# Reshaping a minibinder against 4-carboxymuconolactone decarboxylase

The surface this binder covered on bacterial 4-carboxymuconolactone decarboxylase ran from a glycine- and asparagine-containing loop along a helical stretch of mixed charged and nonpolar residues. It also took in a short segment near the target's C-terminus.

Target sequence: MSKSERFQQGAARLQDMGNNSPIGSRLLEVCPDLNDYIREFAFGDVHSRPGLSKREHELVILSAIATLGYAPVELKSHINMALNVGVTRAEILEVFIQLAVYAGFPAAVNAVFTAKEVFDERDQQGLDKDCGKDTH

The starting design was a 67-residue minibinder that laid two helices across this surface.

Starting sequence: SEQRLRQAERYYEDLLRAIERIEKKLKRAPKGDETERRRLKRVLESLREEAEEQAEYIRELRRRARQ

Co-folded model of the target and the binder:
Amino acid sequence: MSKSERFQQGAARLQDMGNNSPIGSRLLEVCPDLNDYIREFAFGDVHSRPGLSKREHELVILSAIATLGYAPVELKSHINMALNVGVTRAEILEVFIQLAVYAGFPAAVNAVFTAKEVFDERDQQGLDKDCGKDTH
Amino acid sequence: SEQRLRQAERYYEDLLRAIERIEKKLKRAPKGDETERRRLKRVLESLREEAEEQAEYIRELRRRARQ
């Protein structure tokens, strides 16, 4: 069965962001329908709206997911996406500092530790050496 | 960039490993559990489609890297 136009828009959006999948192969290995819905709606429809840039979308998403406090898989995924579209590590930390005012220090501390995990993994992979050159 | 290419290649390797795991599960699934066998076939189809698309994406990234 062919993939929907919304699915293809989501796939193209993720590629444009330097990403391969919304969550990785693990979600696809268990529940491909949920993976397809994320690709179609979250990325094909909402993230593809022109009102915010790729980086602006990711900053909003980081704030929302970190406030929830219970979604570390999604937070880690979006920290990676933010870095891939040119948000700097310093900017990500500024978002989570701001979070302390509006969502409380425990949520902010958890988000910062999740960011540290992502930063350490990317350092081990040799990523982000040209910080500030990755845009749109 | 070379960063995007390395990330894409790692994801492709992950997909191939996932395909292998599902193929093994399908071989071991009880013949009478048609619901589970159908689910695994759907998962396998999705993984194979994703791997095909990822292979095309890697080819595109390699083409861009040659400029």
């Amino acid at each position: 069965m062919s993939k929907s136009e919304r699915f293809q828009q989501g796939a193209a959006r993720l590629q444009d962001m330097g990403n391969n999948s919304p969550i990785g192969s693990r979600l696809l290995e268990v529940c491909p329908d949920l993976n397809d819905y994320i690709r179609e709606f979250a990325f094909g429809d909402v993230h593809s709206r022109p009102g915010l840039s790729k980086r602006e979308h990711e900053l909003v998403i980081l704030s929302a997911i970190a406030t929830l406090g219970y979604a570390p898989v999604e937070l880690k995924s979006h920290i990676n996406m933010a870095l891939n579209v040119g948000v700097t590590r310093a900017e990500i930390l500024e978002v989570f500092i701001q979070l302390a005012v509006y969502a409380g220090f425990p949520a902010a501390v958890n988000a910062v530790f999740t960011a540290k995990e992502v930063f350490d993994e990317r350092d081990q992979q040799g990523l982000d050496k040209d910080c500030g050159k990755d845009t749109h | 960039s070379e960063q995007r290419l390395r990330q894409a290649e790692r994801y492709y390797e992950d997909l191939l490993r996932a395909i292998e795991r599902i193929e093994k599960k399908l071989k071991r699934a009880p013949k009478g559990d048609e619901t589970e066998r159908r689910r695994l076939k759907r998962v396998l189809e999705s993984l194979r489609e994703e791997a095909e698309e990822q292979a095309e994406y890697i080819r595109e990234l390699r083409r861009r890297a040659r400029q």

All structures and binding outcomes here were computed, and none was measured in an experiment. Each design made replacements in the current lead, the best binder up to that point.

1. The first design paired Q3H with D14S, both in the binder's first helix. Q3 had rested on target L127 and hydrogen-bonded to the backbone of target D128, while D14 had grazed target S25. Computed binding went down. No reliable pose emerged, so contacts could not show which replacement was responsible.

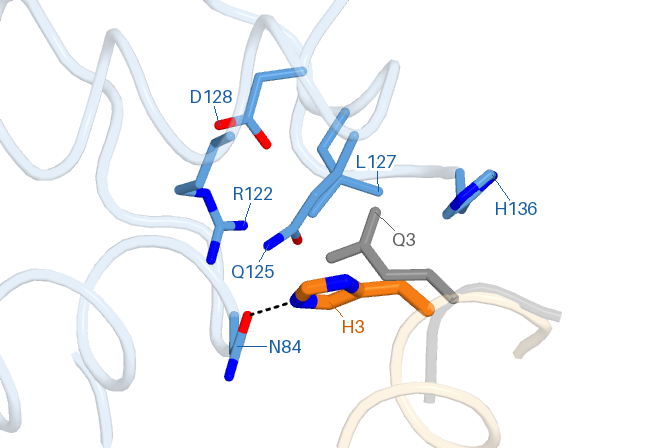
Binder Q3H near target Q125, L127 and D128, with the old side chain gray, the new one orange and target residues blue. In every panel, a dashed line is a polar contact in that particular model; the description keeps to bonds found in a majority of the models.

2. Next came R4H and R42W. R4 had touched target G18 and hydrogen-bonded to the backbone of target D16, and R42, in the second helix, had formed a salt bridge with target D33. The pair was expected to reduce affinity. Histidine only skimmed the surface, and tryptophan lay against target P32, perhaps a poor exchange for the salt bridge.

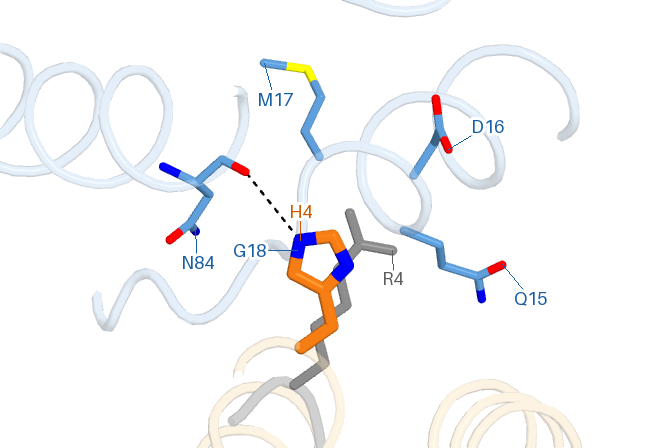
Binder R4H beside target D16, G18 and N84.

3. Q7I and Y57H changed a glutamine lying on target L127 and a tyrosine lying on target Q15. Computed binding held about level, and the starting design remained the current lead. Histidine kept the Q15 contact, while isoleucine added target G18 and N20. Binder R4 and Y11 lost their respective contacts with those two residues, which may have cancelled the gain.

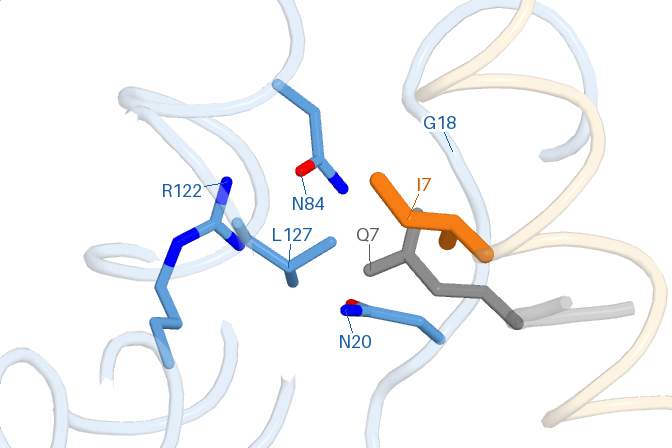
Binder Q7I among target G18, N20 and L127.

4. This design combined R4E, R6K, I22S and L47F. R4 had met target D16 and G18, R6 had brushed target Q125 to L127, I22 had touched target E29, and L47 had covered target L28 and E29. Predicted binding fell sharply, leaving no dependable pose. An acid near target D16 or disturbed packing around target E29 could have contributed.

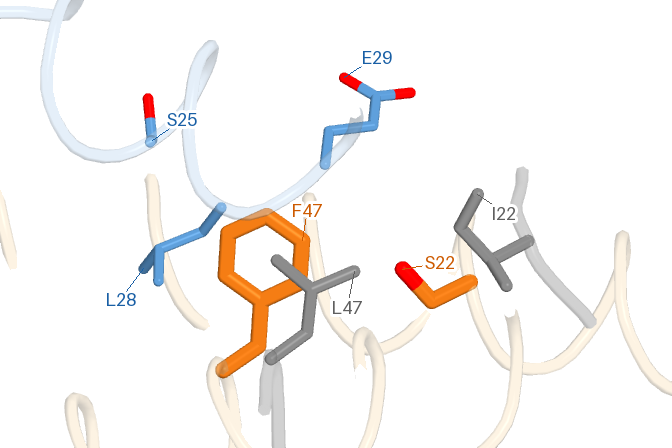
Binder L47F and I22S near target S25, L28 and E29.

5. Q3V, R4K, A18L and V43A came together. Q3 and R4 had hydrogen-bonded to the target backbone at D128 and D16, A18 had sat against target E29, and V43 against target E29 and P32. The expected effect was lower affinity. The binder could not be placed with confidence, so the cause stayed open.

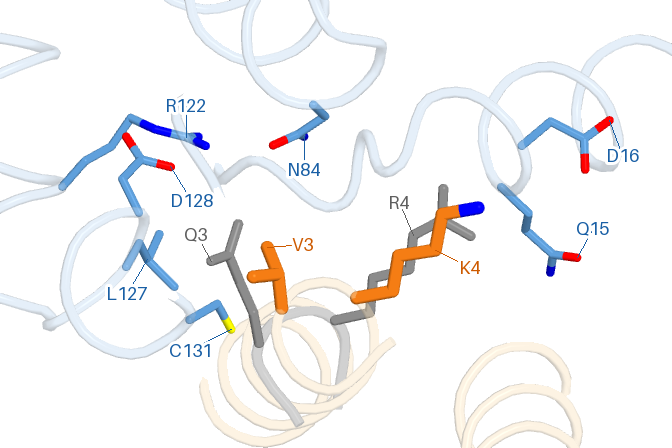
Binder R4K and Q3V with target D16, L127 and D128.

6. The next set was Y11N, D14Q, I22N and E49D. Y11 had spread over target N20, S21, G24 and S25, with D14 at the edge of that serine patch. I22 had met target E29, and E49 had paired with target K3. Computed binding dropped, and the pose was uncertain. Two small, polar asparagines may have offered too little packing surface.

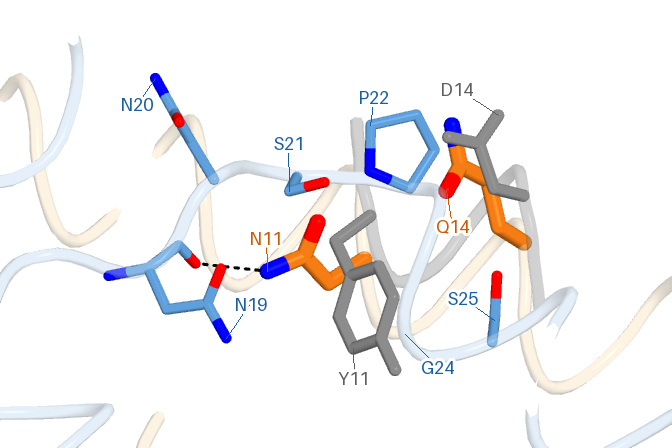
Binder Y11N and D14Q near target N20, S21, G24 and S25.

7. R21H and E50Q altered two charged residues. R21 had formed a salt bridge with target E29, and E50 had formed one with target R39 while leaning on target L28. This design was expected to reduce affinity greatly and had no trustworthy pose. Glutamine is neutral and histidine mostly so, which suggested that at least one of the charge pairs mattered.

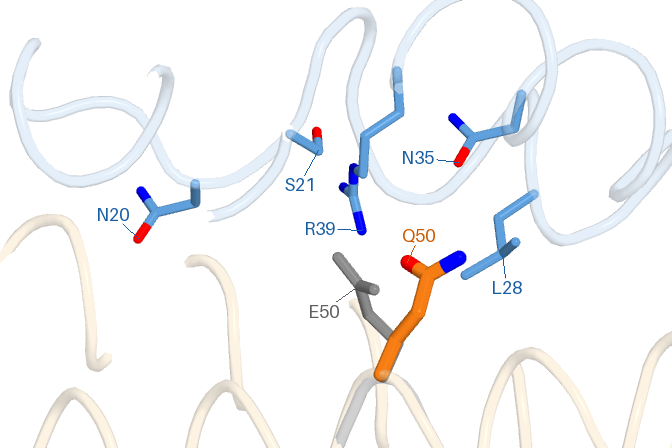
Binder E50Q, laid onto the earlier design's pose, near target L28 and R39.

8. V43N and E50D both fell in the second helix, where V43 had contacted target E29 and P32, and E50 target L28 and R39. Computed binding went far down, with no clear placement of the binder. Aspartate keeps the charge but is one carbon shorter, so reach may have mattered, although V43N could also have been responsible.

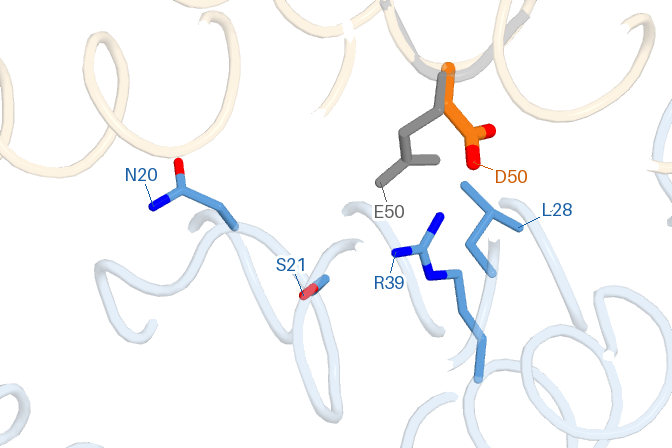
Binder E50D, superimposed on the earlier design's pose, beside target L28 and R39.

9. R4K and R6I replaced two arginines early in the first helix. R4 had engaged target D16 and G18, whereas R6 had hardly reached target Q125 to L127. Computed binding went up, and this became the current lead. K4 kept the G18 contact without the backbone hydrogen bond, and I6 settled against target L127. That nonpolar pairing was a plausible source of the gain, though it was not tested alone.

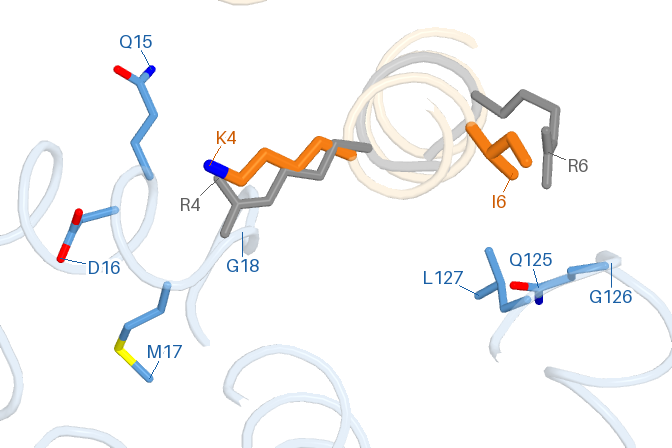
Binder R4K and R6I with target D16, G18 and L127.

10. Q7N, R10I, D14H and I22V followed. In the current lead, Q7 had hydrogen-bonded to target N20 and N84 and touched target L127. R10 had rested on target Q125, D14 had grazed target S25, and I22 had met target E29. The set was expected to enhance affinity, and all four were carried forward. N7 kept its partners and added packing against target G18 and N20. I10 spanned target N20 and Q125, H14 bonded to the N20 backbone and touched target P22, and V22 stayed on E29. Surrounding target N20 probably helped, although binder Y11 also left its old patch to hydrogen-bond with target R39.

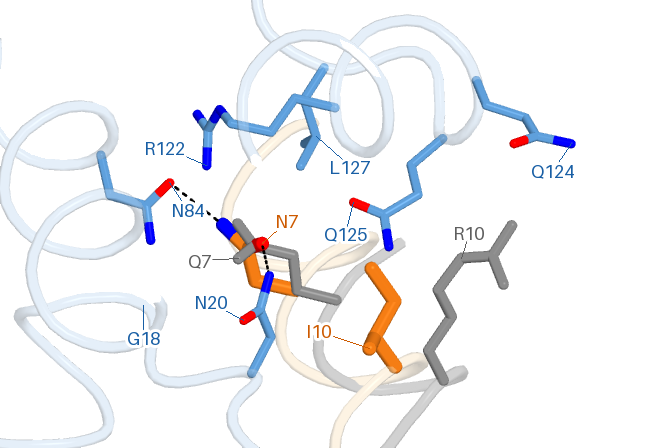
Binder Q7N and R10I around target N20, N84, Q125 and L127.

11. Y11R and R39L changed one residue in each binder helix. Y11 had hydrogen-bonded to target R39, while the binder's own R39 had only brushed target E29 and V30. Predicted affinity was essentially unchanged, and neither replacement was kept. R11 sat near the like-charged target R39, and L39 made no lasting contact. A new hydrogen bond from binder Q54 to target Q15 may have offset any repulsion.

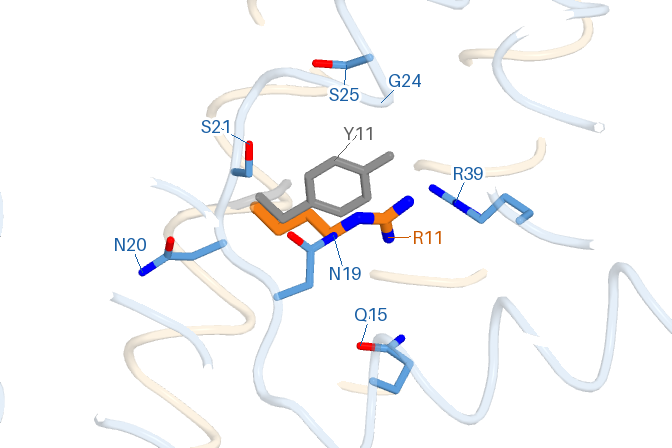
Binder Y11R near target N20, S21 and R39.

12. This design carried I10L, R21D, V22G and L47R. I10 had touched target N20 and Q125, R21 target R26 and E29, V22 target E29, and L47 target L28. Computed binding fell steeply, and no reliable pose was found. Several causes were plausible: aspartate could repel target E29, glycine tends to destabilize helices, and arginine brought charge to a nonpolar contact.

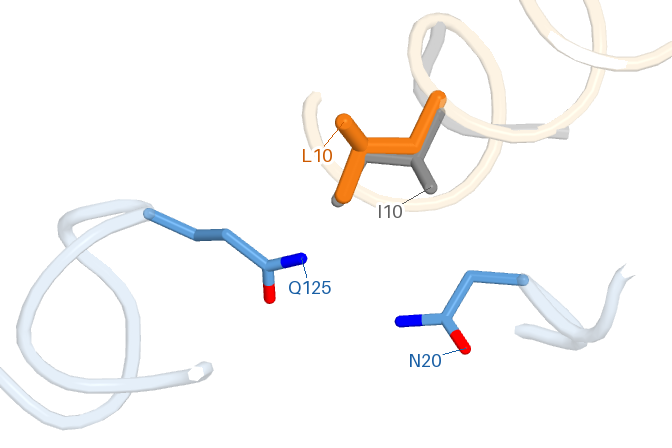
Binder I10L, placed on the earlier design's pose, beside target N20 and Q125.

13. I10F and Y57Q added one aromatic ring and removed another. I10 had lain against target N20 and Q125, and Y57 against target Q15. A large loss of affinity was predicted. With the pose uncertain, crowding by phenylalanine could not be separated from the loss of tyrosine's packing.

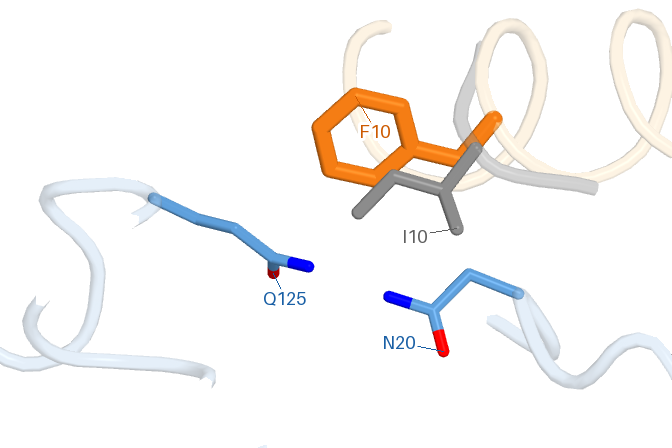
Binder I10F next to target N20 and Q125.

14. I6E, Y11Q, E50L and Y57A were tried together. I6 had contacted target L127, Y11 target R39, E50 target L28 and R39, and Y57 target Q15. Computed binding went down by a wide margin. E6 and A57 scarcely reached their partners, Q11 bonded to the backbone of target S21, and L50 touched target F7 and L28 with no salt bridge. Binder Q3 and N7 also left target L127. Uncovering that leucine and losing the charge pair were both likely costs.

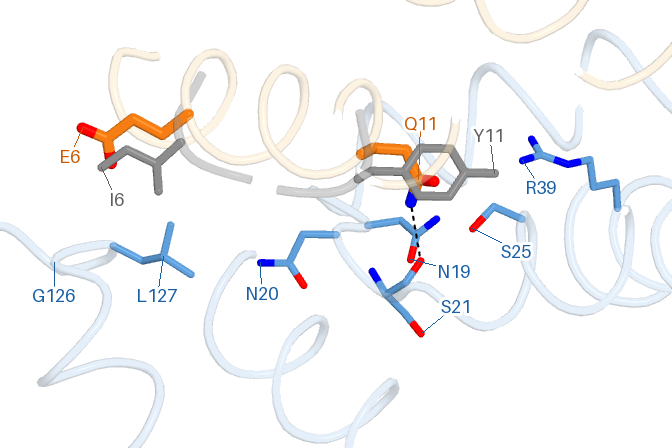
Binder Y11Q and I6E with target S21, R39 and L127.

15. R39K and V43S sat one turn apart in the binder's second helix. Binder R39 had skimmed target E29 and V30, and V43 had rested on target E29. The pair was expected to enhance affinity and joined the current lead. K39 stayed peripheral, but S43 hydrogen-bonded to the backbone of target L28 and E29, and binder L47 gained target S25 and E29. The small hydroxyl seemed the likelier contributor, though neither replacement was isolated.

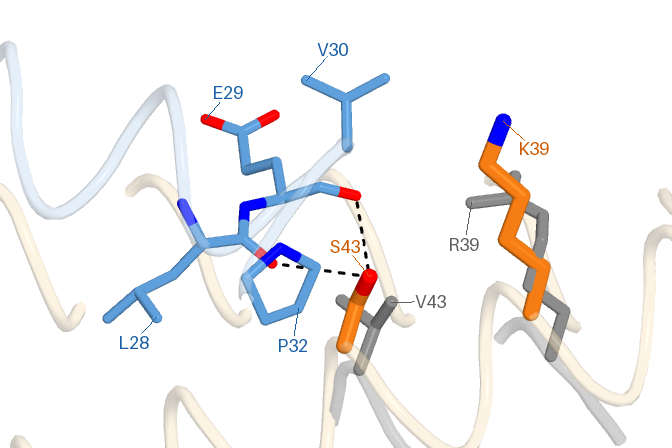
Binder V43S and R39K near target L28, E29 and V30.

16. H14L and L47F came next. H14 had bonded to the backbone of target N20 and touched target P22, while L47 had covered target S25, L28 and E29. Computed binding dropped heavily. L14 kept P22, but its side chain could not form the hydrogen bond. F47 kept the same partners, yet binder L15 and A18 lost target S25, and binder N7 lost its packing on target N20. The missing bond, the bulkier ring or both may have displaced the first helix.

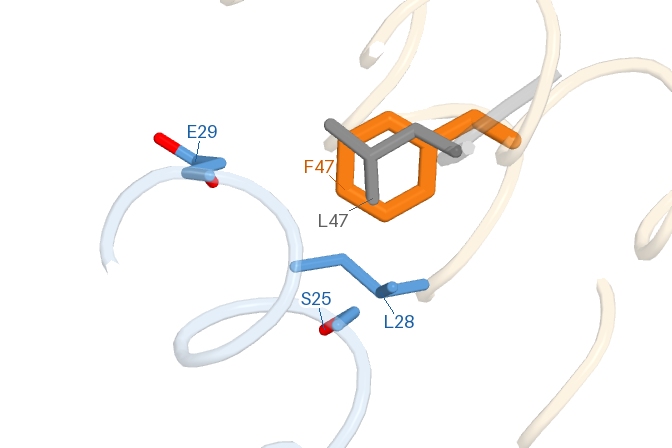
Binder L47F against target S25, L28 and E29.

17. This design combined I6V, H14D, L47F and E53K. I6 had touched target L127, H14 target N20 and P22, and L47 target S25, L28 and E29, while E53 had paired with target K3. It was expected to reduce affinity substantially. V6 and F47 kept their partners, D14 bonded to target S25 instead of N20, and K53 lost the salt bridge. Binder N7 and L15 again lost packing, suggesting a similar disturbance to that in design 16.

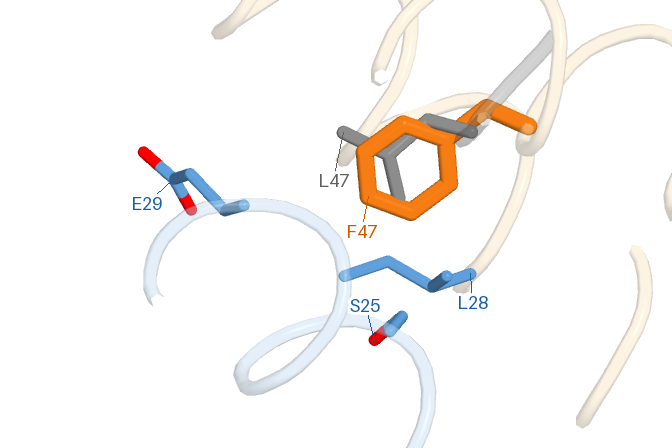
Binder L47F with target S25, L28 and E29 nearby.

Design 15 was the best overall, carrying R4K, R6I, Q7N, R10I, D14H, I22V, R39K and V43S. Its computed binding was far above that of the start, and its interface was predicted with confidence.

Final sequence: SEQKLINAEIYYEHLLRAIERVEKKLKRAPKGDETERRKLKRSLESLREEAEEQAEYIRELRRRARQ

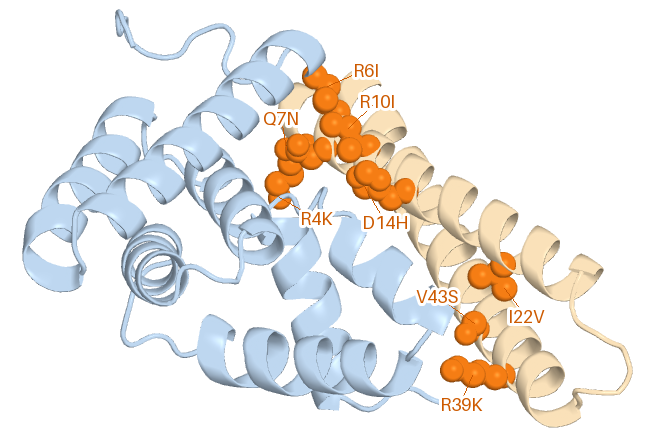
The whole final complex, with the target pale blue, the binder pale orange and side chains that differ from the start as orange spheres.

Along the binder's first helix, the predictions favored a nonpolar side chain at position 6 against target L127, and a cluster around target N20: a short amide at 7, isoleucine at 10 and a hydrogen-bonding histidine at 14. Target E29 was best met by arginine at 21 and a branched nonpolar residue at 22. Lysine at 4 ended up paired with target D16.

Along the second helix, they favored serine at 43 against the target backbone, leucine at 47 over target L28, glutamates at 50 and 53 facing target R39 and K3, and a ring at 57 on target Q15. Binder position 39 appeared tolerant.

The predictions argued against shortening or neutralizing binder E50, removing the positive charge at 21, replacing H14, or placing phenylalanine at 10 or 47. Each of these came with other replacements, so their individual costs remained inferences.